# Substitutions in a minibinder against an Azospirillum protein

The starting design is a 70-residue minibinder of three helices, modelled against an iminophenyl-pyruvate dimer synthase domain-containing protein from Azospirillum. All structures and binding outcomes here are computer predictions, not measurements.

Target sequence: MTTAPQGEPIAATRSVPAAGAKATDLPKRGPSLVVQAKTPRTLDEVRANLQLAVELEHATLPAYLQAAYSLDESKNGVIAGMIIDIAMQEMEHFCQAANILVAIGGSPAIDKPAFVPSYPGGLPKHIGTQPGQKEFIVHLRGFSLDQVENCFMVIEEPADPIDILDSAPRLAASDIDDNYRTIGEFYEAISNALGDLGESVFSGSATGQVYGMFGIKPILSLKDAQDAIARIVREGEGTPTSPEEGVADGDNGQMAHYYSFYEIYKGRKIAKAADGSWYFTDEVIPFDPTGVQALIDDPKQADYADGSVAAVQSQAFNVYYSNLLKALHQSFNGDPDRINDAIGLMFDLKIQAKMLMQLPMDGQPGKFCAPTWQYVP

Starting design: NLDELREKINKVFKELFKLFASDAGLSDDEGKLLRKELMAEYRRLNKEYHKRFREEYGDENFKEYRKRRR

Backbone model:
Amino acid sequence: MTTAPQGEPIAATRSVPAAGAKATDLPKRGPSLVVQAKTPRTLDEVRANLQLAVELEHATLPAYLQAAYSLDESKNGVIAGMIIDIAMQEMEHFCQAANILVAIGGSPAIDKPAFVPSYPGGLPKHIGTQPGQKEFIVHLRGFSLDQVENCFMVIEEPADPIDILDSAPRLAASDIDDNYRTIGEFYEAISNALGDLGESVFSGSATGQVYGMFGIKPILSLKDAQDAIARIVREGEGTPTSPEEGVADGDNGQMAHYYSFYEIYKGRKIAKAADGSWYFTDEVIPFDPTGVQALIDDPKQADYADGSVAAVQSQAFNVYYSNLLKALHQSFNGDPDRINDAIGLMFDLKIQAKMLMQLPMDGQPGKFCAPTWQYVP
Amino acid sequence: NLDELREKINKVFKELFKLFASDAGLSDDEGKLLRKELMAEYRRLNKEYHKRFREEYGDENFKEYRKRRR
């Protein structure tokens, strides 16, 4: 019995529309010239961009989990589960990016203060920033439809999103020299650069990689690396012709991250019509506004009074979080078995986060404490 | 054989995901026991998968790699 690798993005097979093709099955634009112009040229540059990819895959996690953990499961369990599923795929993407970096002789740098994002703050390579606009800024906030639309969907937006009926198409163009508008463009540049460097930069060994979990395979070759990148992009952005992540035989029926967040925002599931178009169905995703804990925005440890219950619990969270970063660092720097500790720490972090979120915020009636996701040496 | 092991690992890991996503599974004794059992099974399968992988692909440099990166 074989586990088939994830297929290549559909865009690679598109050169001329076939007879009977539907408008929604066609890419809205040709290959990205911006990505081609930004492709890294040297092995050291590719390693540096993969380090940024590892940082990027982590940078979404605190924002997504802050929102998910603010949701009361008894009232908003569907939405919470959707966000947690996305967050777990970000951990898979983290592992795959780190494995590629290891496979080409790099050393992922994780257990350092500089690895941890500042909130509020921008993403690596200014991802999410539209041409000519101020930098896109990520905030640590409890769940809201505003956070979904203006943060999570912005993070995950493809360069050329599939039209879902009941919304206007967006036009996208980029002339950003060293910046990427989308995660997909960033990864496409890395994949192209690996192709240009060729097979010789790969060790051919699984040594130092984390594999098995998430169904991932070790990176032994250029093909392995490019397949892993294609999976990352599909799971986040979909393909030029489909909003689905294209994993599994359809028994999970899952939208890529961007479109899954879009379902949450619209309150409706997406489906394919008989004519091949995609649309928001009458299947409702329930949202109960009374099932959201009202967290303070962008909390810092210093917001909690010294010696208070909140300060003690917030510090405990940050110790668990820093231990997670240490375990991840060790996992990709010579001790792959440390990934087992990282899995356990994710459970501990959820417990600690939910406990902290029950504490009223001193001086802010109706608001509650929240994890700060700060590094502790 | 490697593909079958990876599928078994992924199935166990998906059950861990379900437990992770459930608030009830985090806090009660039944949930904590199930988490421990799933983690034990995951560790067992993943250790076997890594062993079989190294045997098939000749990963003899593993010890030297770890020494250089410590």

The binder's first helix sets F20 among target I84, M88, M346, F347 and K350, and the following loop pairs D23 with target K350 and K354. The second helix lies along target I343 and the loop around target Y211, while the third reaches target T207 and S107. Each design is built on the best so far, the incumbent, and compared with it. Residues belong to the binder unless labelled as the target's.

## D3A and D23N

D3 makes no steady contact, whereas D23 forms salt bridges with target K350 and K354 and a backbone hydrogen bond with target E73. With D3A and D23N under evaluation, the result is a looser predicted binder than the incumbent.

N23 keeps none of these contacts, and L26 leaves target F347 and K350. Removing the charge that pairs with the lysines is the likelier cause, although D3A is not tested separately.

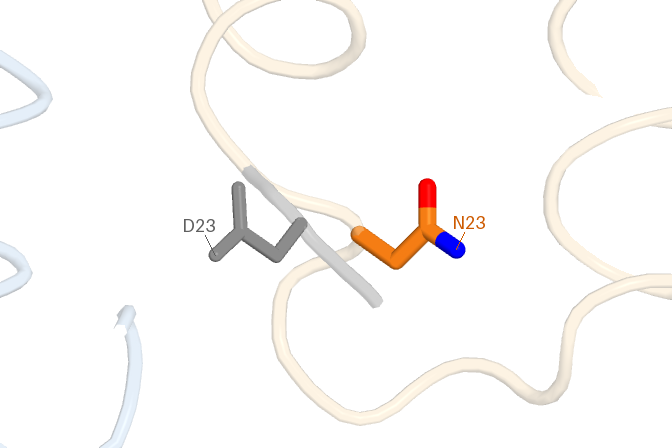
D23N, with the old binder laid onto the new pose, the old side chain gray and the new orange; target residues, blue in other close-ups, are too distant to draw. Only one of the repeated predictions is pictured each time, with dashes for its possible hydrogen bonds; some don't hold up in repeat predictions, and the text doesn't count them.

## S22N and N46D

Loop residue S22 grazes target E73 and K350, and N46 in helix 2 hydrogen-bonds to the backbone of target Y211. Relative to the incumbent, S22N and N46D make the predicted interaction much weaker.

The binder shifts, that hydrogen bond disappears, and D23 loses target E73 and its bridge to target K350. Aspartate lacks asparagine's hydrogen-bond donor, which may contribute.

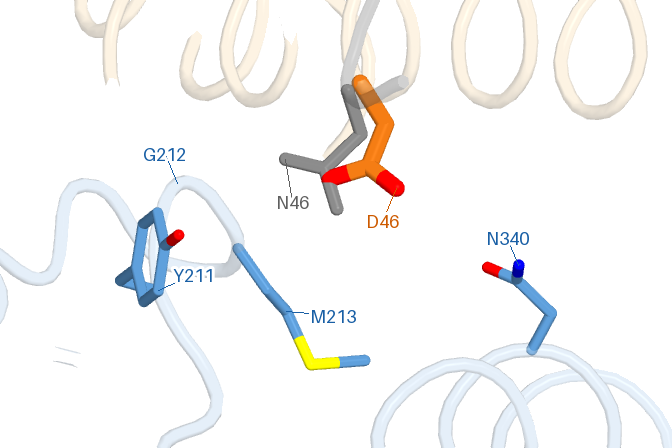
N46D beside target Y211, G212, M213 and N340.

## N61T and F62V

N61, in the loop before helix 3, only brushes target T207, and F62 within that helix has no steady partner. The N61T and F62V variant, set against the incumbent, is a stronger predicted binder.

V62 and R54 now rest against target T207, L19 meets target F347, and R43 bridges to target D341, although R6 loses its contacts and N46 its hydrogen bond. The smaller valine may let this end settle closer, but threonine could also contribute. Both substitutions are carried forward.

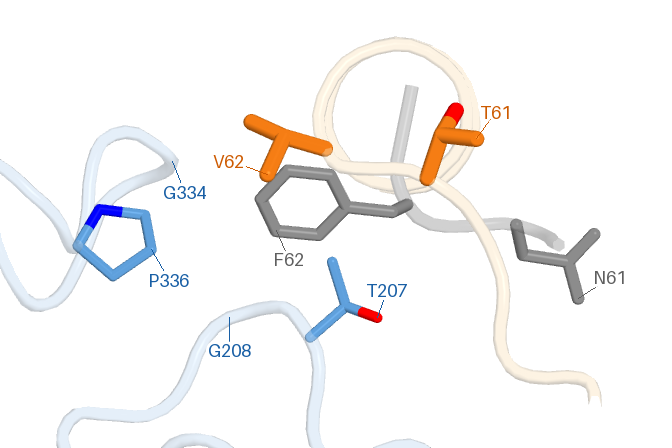
N61T and F62V with target T207, G208, G334 and P336.

## D23H and D59Y

D23 pairs with the target lysines, while loop residue D59 hydrogen-bonds to target S205, A206 and T207 in the new incumbent. The design carrying D23H and D59Y is expected to bind more loosely.

H23 merely skims target E73, Y59 finds no steady partner, and R54 and V62 leave target T207. Neither ring appears able to replace a compact carboxylate.

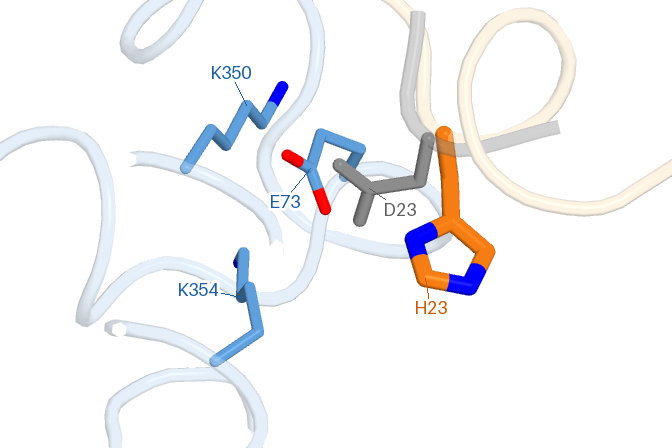
D23H with target E73, K350 and K354.

## F20E and R69I

F20 occupies the hydrophobic patch around target M88 and F347, and R69 in helix 3 hydrogen-bonds to target S107 and N333. Compared with the incumbent, F20E and R69I greatly weaken the modelled interaction.

E20 retains target F347 and K350 but loses target I84, M88 and M346. I69 disengages, and the D23 salt bridges break. A charge probably suits this oily patch poorly, while isoleucine's side chain cannot hydrogen-bond.

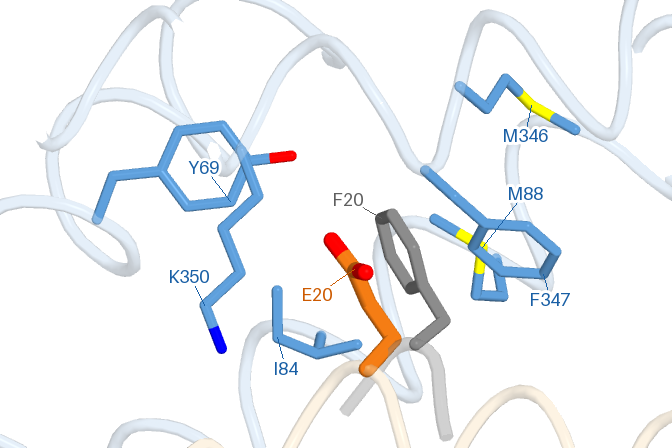
F20E among target Y69, I84, M88, M346, F347 and K350.

## F20I and N46H

F20 spans that same patch, while N46 now sits only loosely near target Y211 and N340. The F20I and N46H variant is predicted to be a far weaker binder than the incumbent.

I20 gives up the same hydrophobic partners as glutamate did, and H46 hardly reaches target Y211. Position 20 seems to need the ring's reach as well as hydrophobicity, though histidine may share the blame.

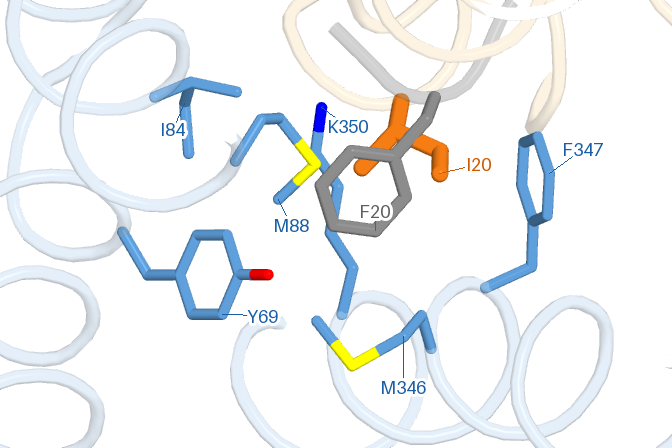
F20I among target Y69, I84, M88, M346, F347 and K350.

## L26Y and R43T

Loop residue L26 lies against target F347, K350 and I351, and R43 in helix 2 touches target N340 and bridges to target D341. Evaluating L26Y with R43T yields a looser computed binder than the incumbent.

Y26 keeps leucine's partners, but T43 cannot form the salt bridge, L19 leaves target F347, and D23 loses its bridge to target K354. Either crowding by tyrosine or the missing arginine could be responsible.

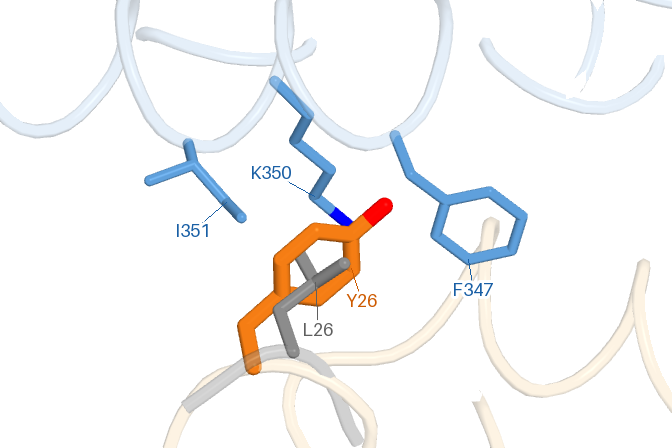
L26Y beside target F347, K350 and I351.

## Y42H and D59G

Y42 in helix 2 contacts target M213, N340 and I343, while D59 holds the target loop at S205 to T207. Relative to the incumbent, Y42H and D59G leave the predicted interaction about as strong as before.

H42 trades packing for a hydrogen bond to target N340, G59 makes no steady contact, and E60 loses its bond to target S205. The new bond may compensate, but the contacts do not fully explain the tolerance. Neither substitution is kept.

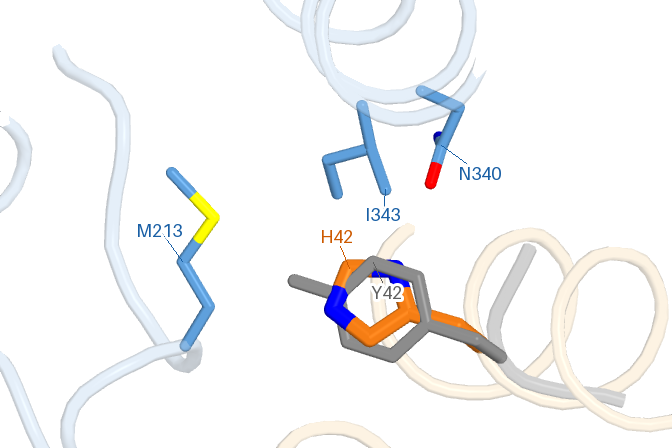
Y42H with target M213, N340 and I343.

## I9F and M39S

I9 in helix 1 lightly touches target G212 and M213, and M39 in helix 2 leans on target N340 and I343. Set against the incumbent, the I9F and M39S variant is a much weaker predicted binder.

F9 engages target G212 and M213 more fully, but S39 loses contact, L16 and L19 leave target F347, and F20 leaves target I84. The ring may lever helix 1 away, while serine is probably too short and polar to replace methionine.

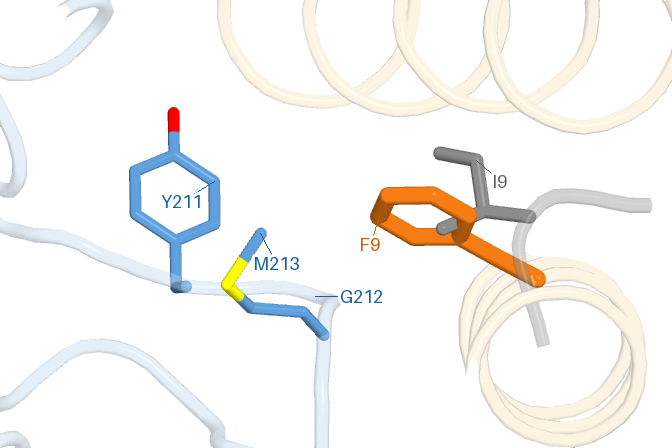
I9F beside target Y211, G212 and M213.

## F17Y and R68L

F17 in helix 1 meets target D85 and M88, and R68 in helix 3 grazes target S203 and S205. With F17Y and R68L in place, the design is expected to bind more loosely than the incumbent.

Y17 keeps only target M88, L68 has no steady partner, and R43, R54 and D59 each lose an interaction. The added hydroxyl may fit poorly, though the distant losses have no clear explanation.

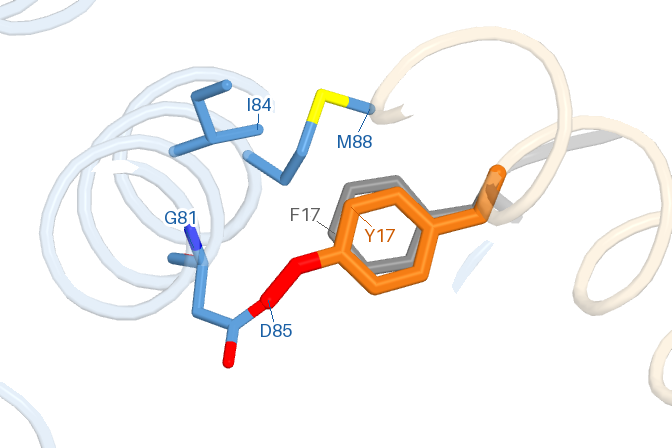
F17Y with target G81, I84, D85 and M88.

## S22W and D59N

S22 sits at the fringe of target E73 and K350, and D59 bonds to target S205, A206 and T207. Relative to the incumbent, S22W and D59N make the computed interaction far weaker.

The binder moves, W22 lands on target G81, D23 loses its bridge to target K350, and N59 only brushes target T207. Tryptophan may displace its loop, and asparagine is a poorer hydrogen-bond acceptor than aspartate.

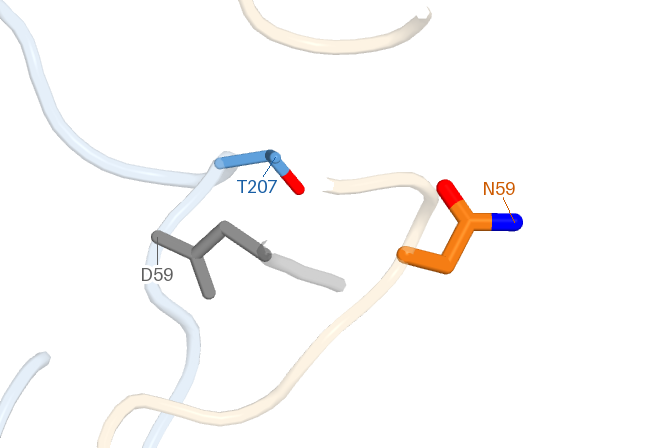
D59N near target T207, with the old binder laid onto the new pose.

## F13G and R43D

F13 in helix 1 rests on target M213 and F214, while R43 contacts target N340 and D341. The F13G and R43D variant, set against the incumbent, is a stronger predicted binder.

G13 has no steady contact, and D43 retains only target N340. However, S22 gains hydrogen bonds to target E73 and K350, and M39 reaches target G344. The local losses do not explain the improvement, but shedding bulk may let the helices seat better. Both substitutions are carried forward.

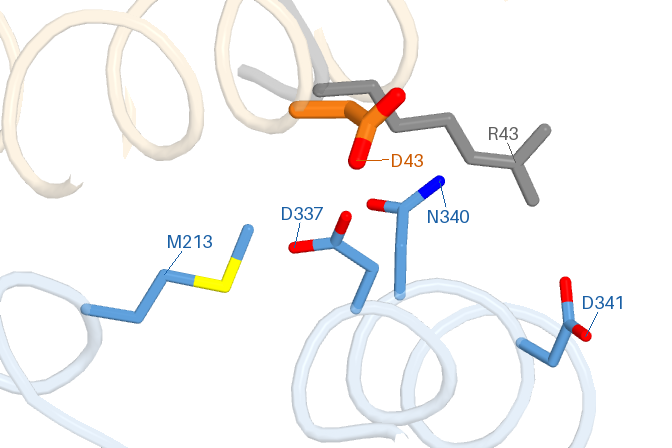
R43D with target M213, D337, N340 and D341.

## D23N and R69Y

D23 still bridges target K350 and K354, and R69 bonds to target S107 and N333. When D23N and R69Y are evaluated, the result is a far looser predicted binder than the incumbent.

Both positions disengage, the binder shifts, and S22 loses its new bonds. Removing polar anchors from both ends of the interface probably compounds the damage.

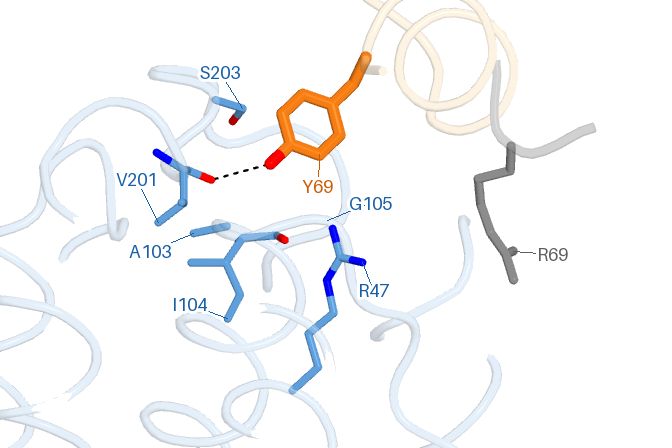
R69Y with target R47, A103, I104, G105, V201 and S203, the old binder laid onto the new pose.

## D3E and D59G

D3 in helix 1 remains off the interface, while D59 still holds target S205, A206 and T207. Compared with the incumbent, D3E and D59G make the modelled interaction much weaker.

Neither new residue makes steady contact, and S22, N46 and E60 lose hydrogen bonds. D59G is the likelier cause, but its earlier tolerance alongside Y42H suggests that its cost depends on the rest of the sequence.

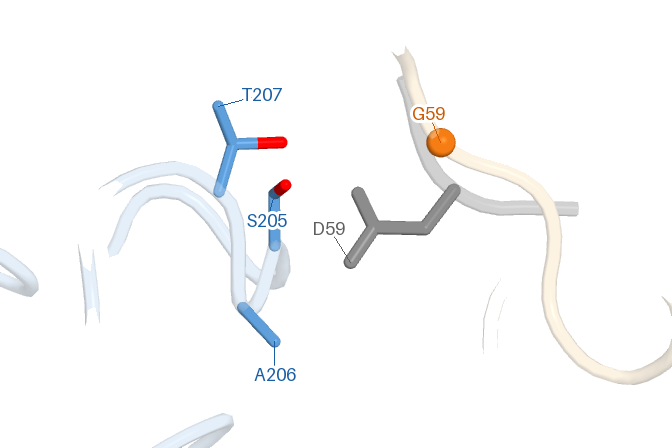
D59G beside target S205, A206 and T207.

## The design with F13G, R43D, N61T and F62V

The best design carries these four substitutions. Its interface is confidently modelled, and it is predicted to bind far more strongly than the starting design.

Final design: NLDELREKINKVGKELFKLFASDAGLSDDEGKLLRKELMAEYDRLNKEYHKRFREEYGDETVKEYRKRRR

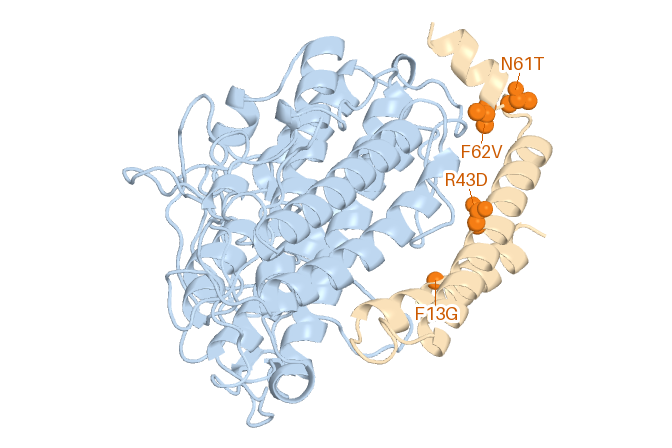
The final complex, with the target pale blue, the binder pale orange and the side chains that differ from the start as orange spheres.

Because the substitutions come in pairs, preferences at single positions remain inferences. The predictions favor phenylalanine at position 20, spanning the patch around target M88 and F347, with hydrophobic support from F17, L26 and M39. They also favor polar anchors: aspartate at 23 for target K350 and K354, asparagine at 46 for the backbone of target Y211, aspartate at 59 in most backgrounds for target S205 to T207, and arginine at 69 for target S107 and N333.

Less bulk is favored in the pairs G13 with D43 and T61 with V62. The predictions argue against shrinking or charging position 20, enlarging positions 9, 22 or 26, and disturbing D23, since every design that loses either of its salt bridges is expected to bind more weakly.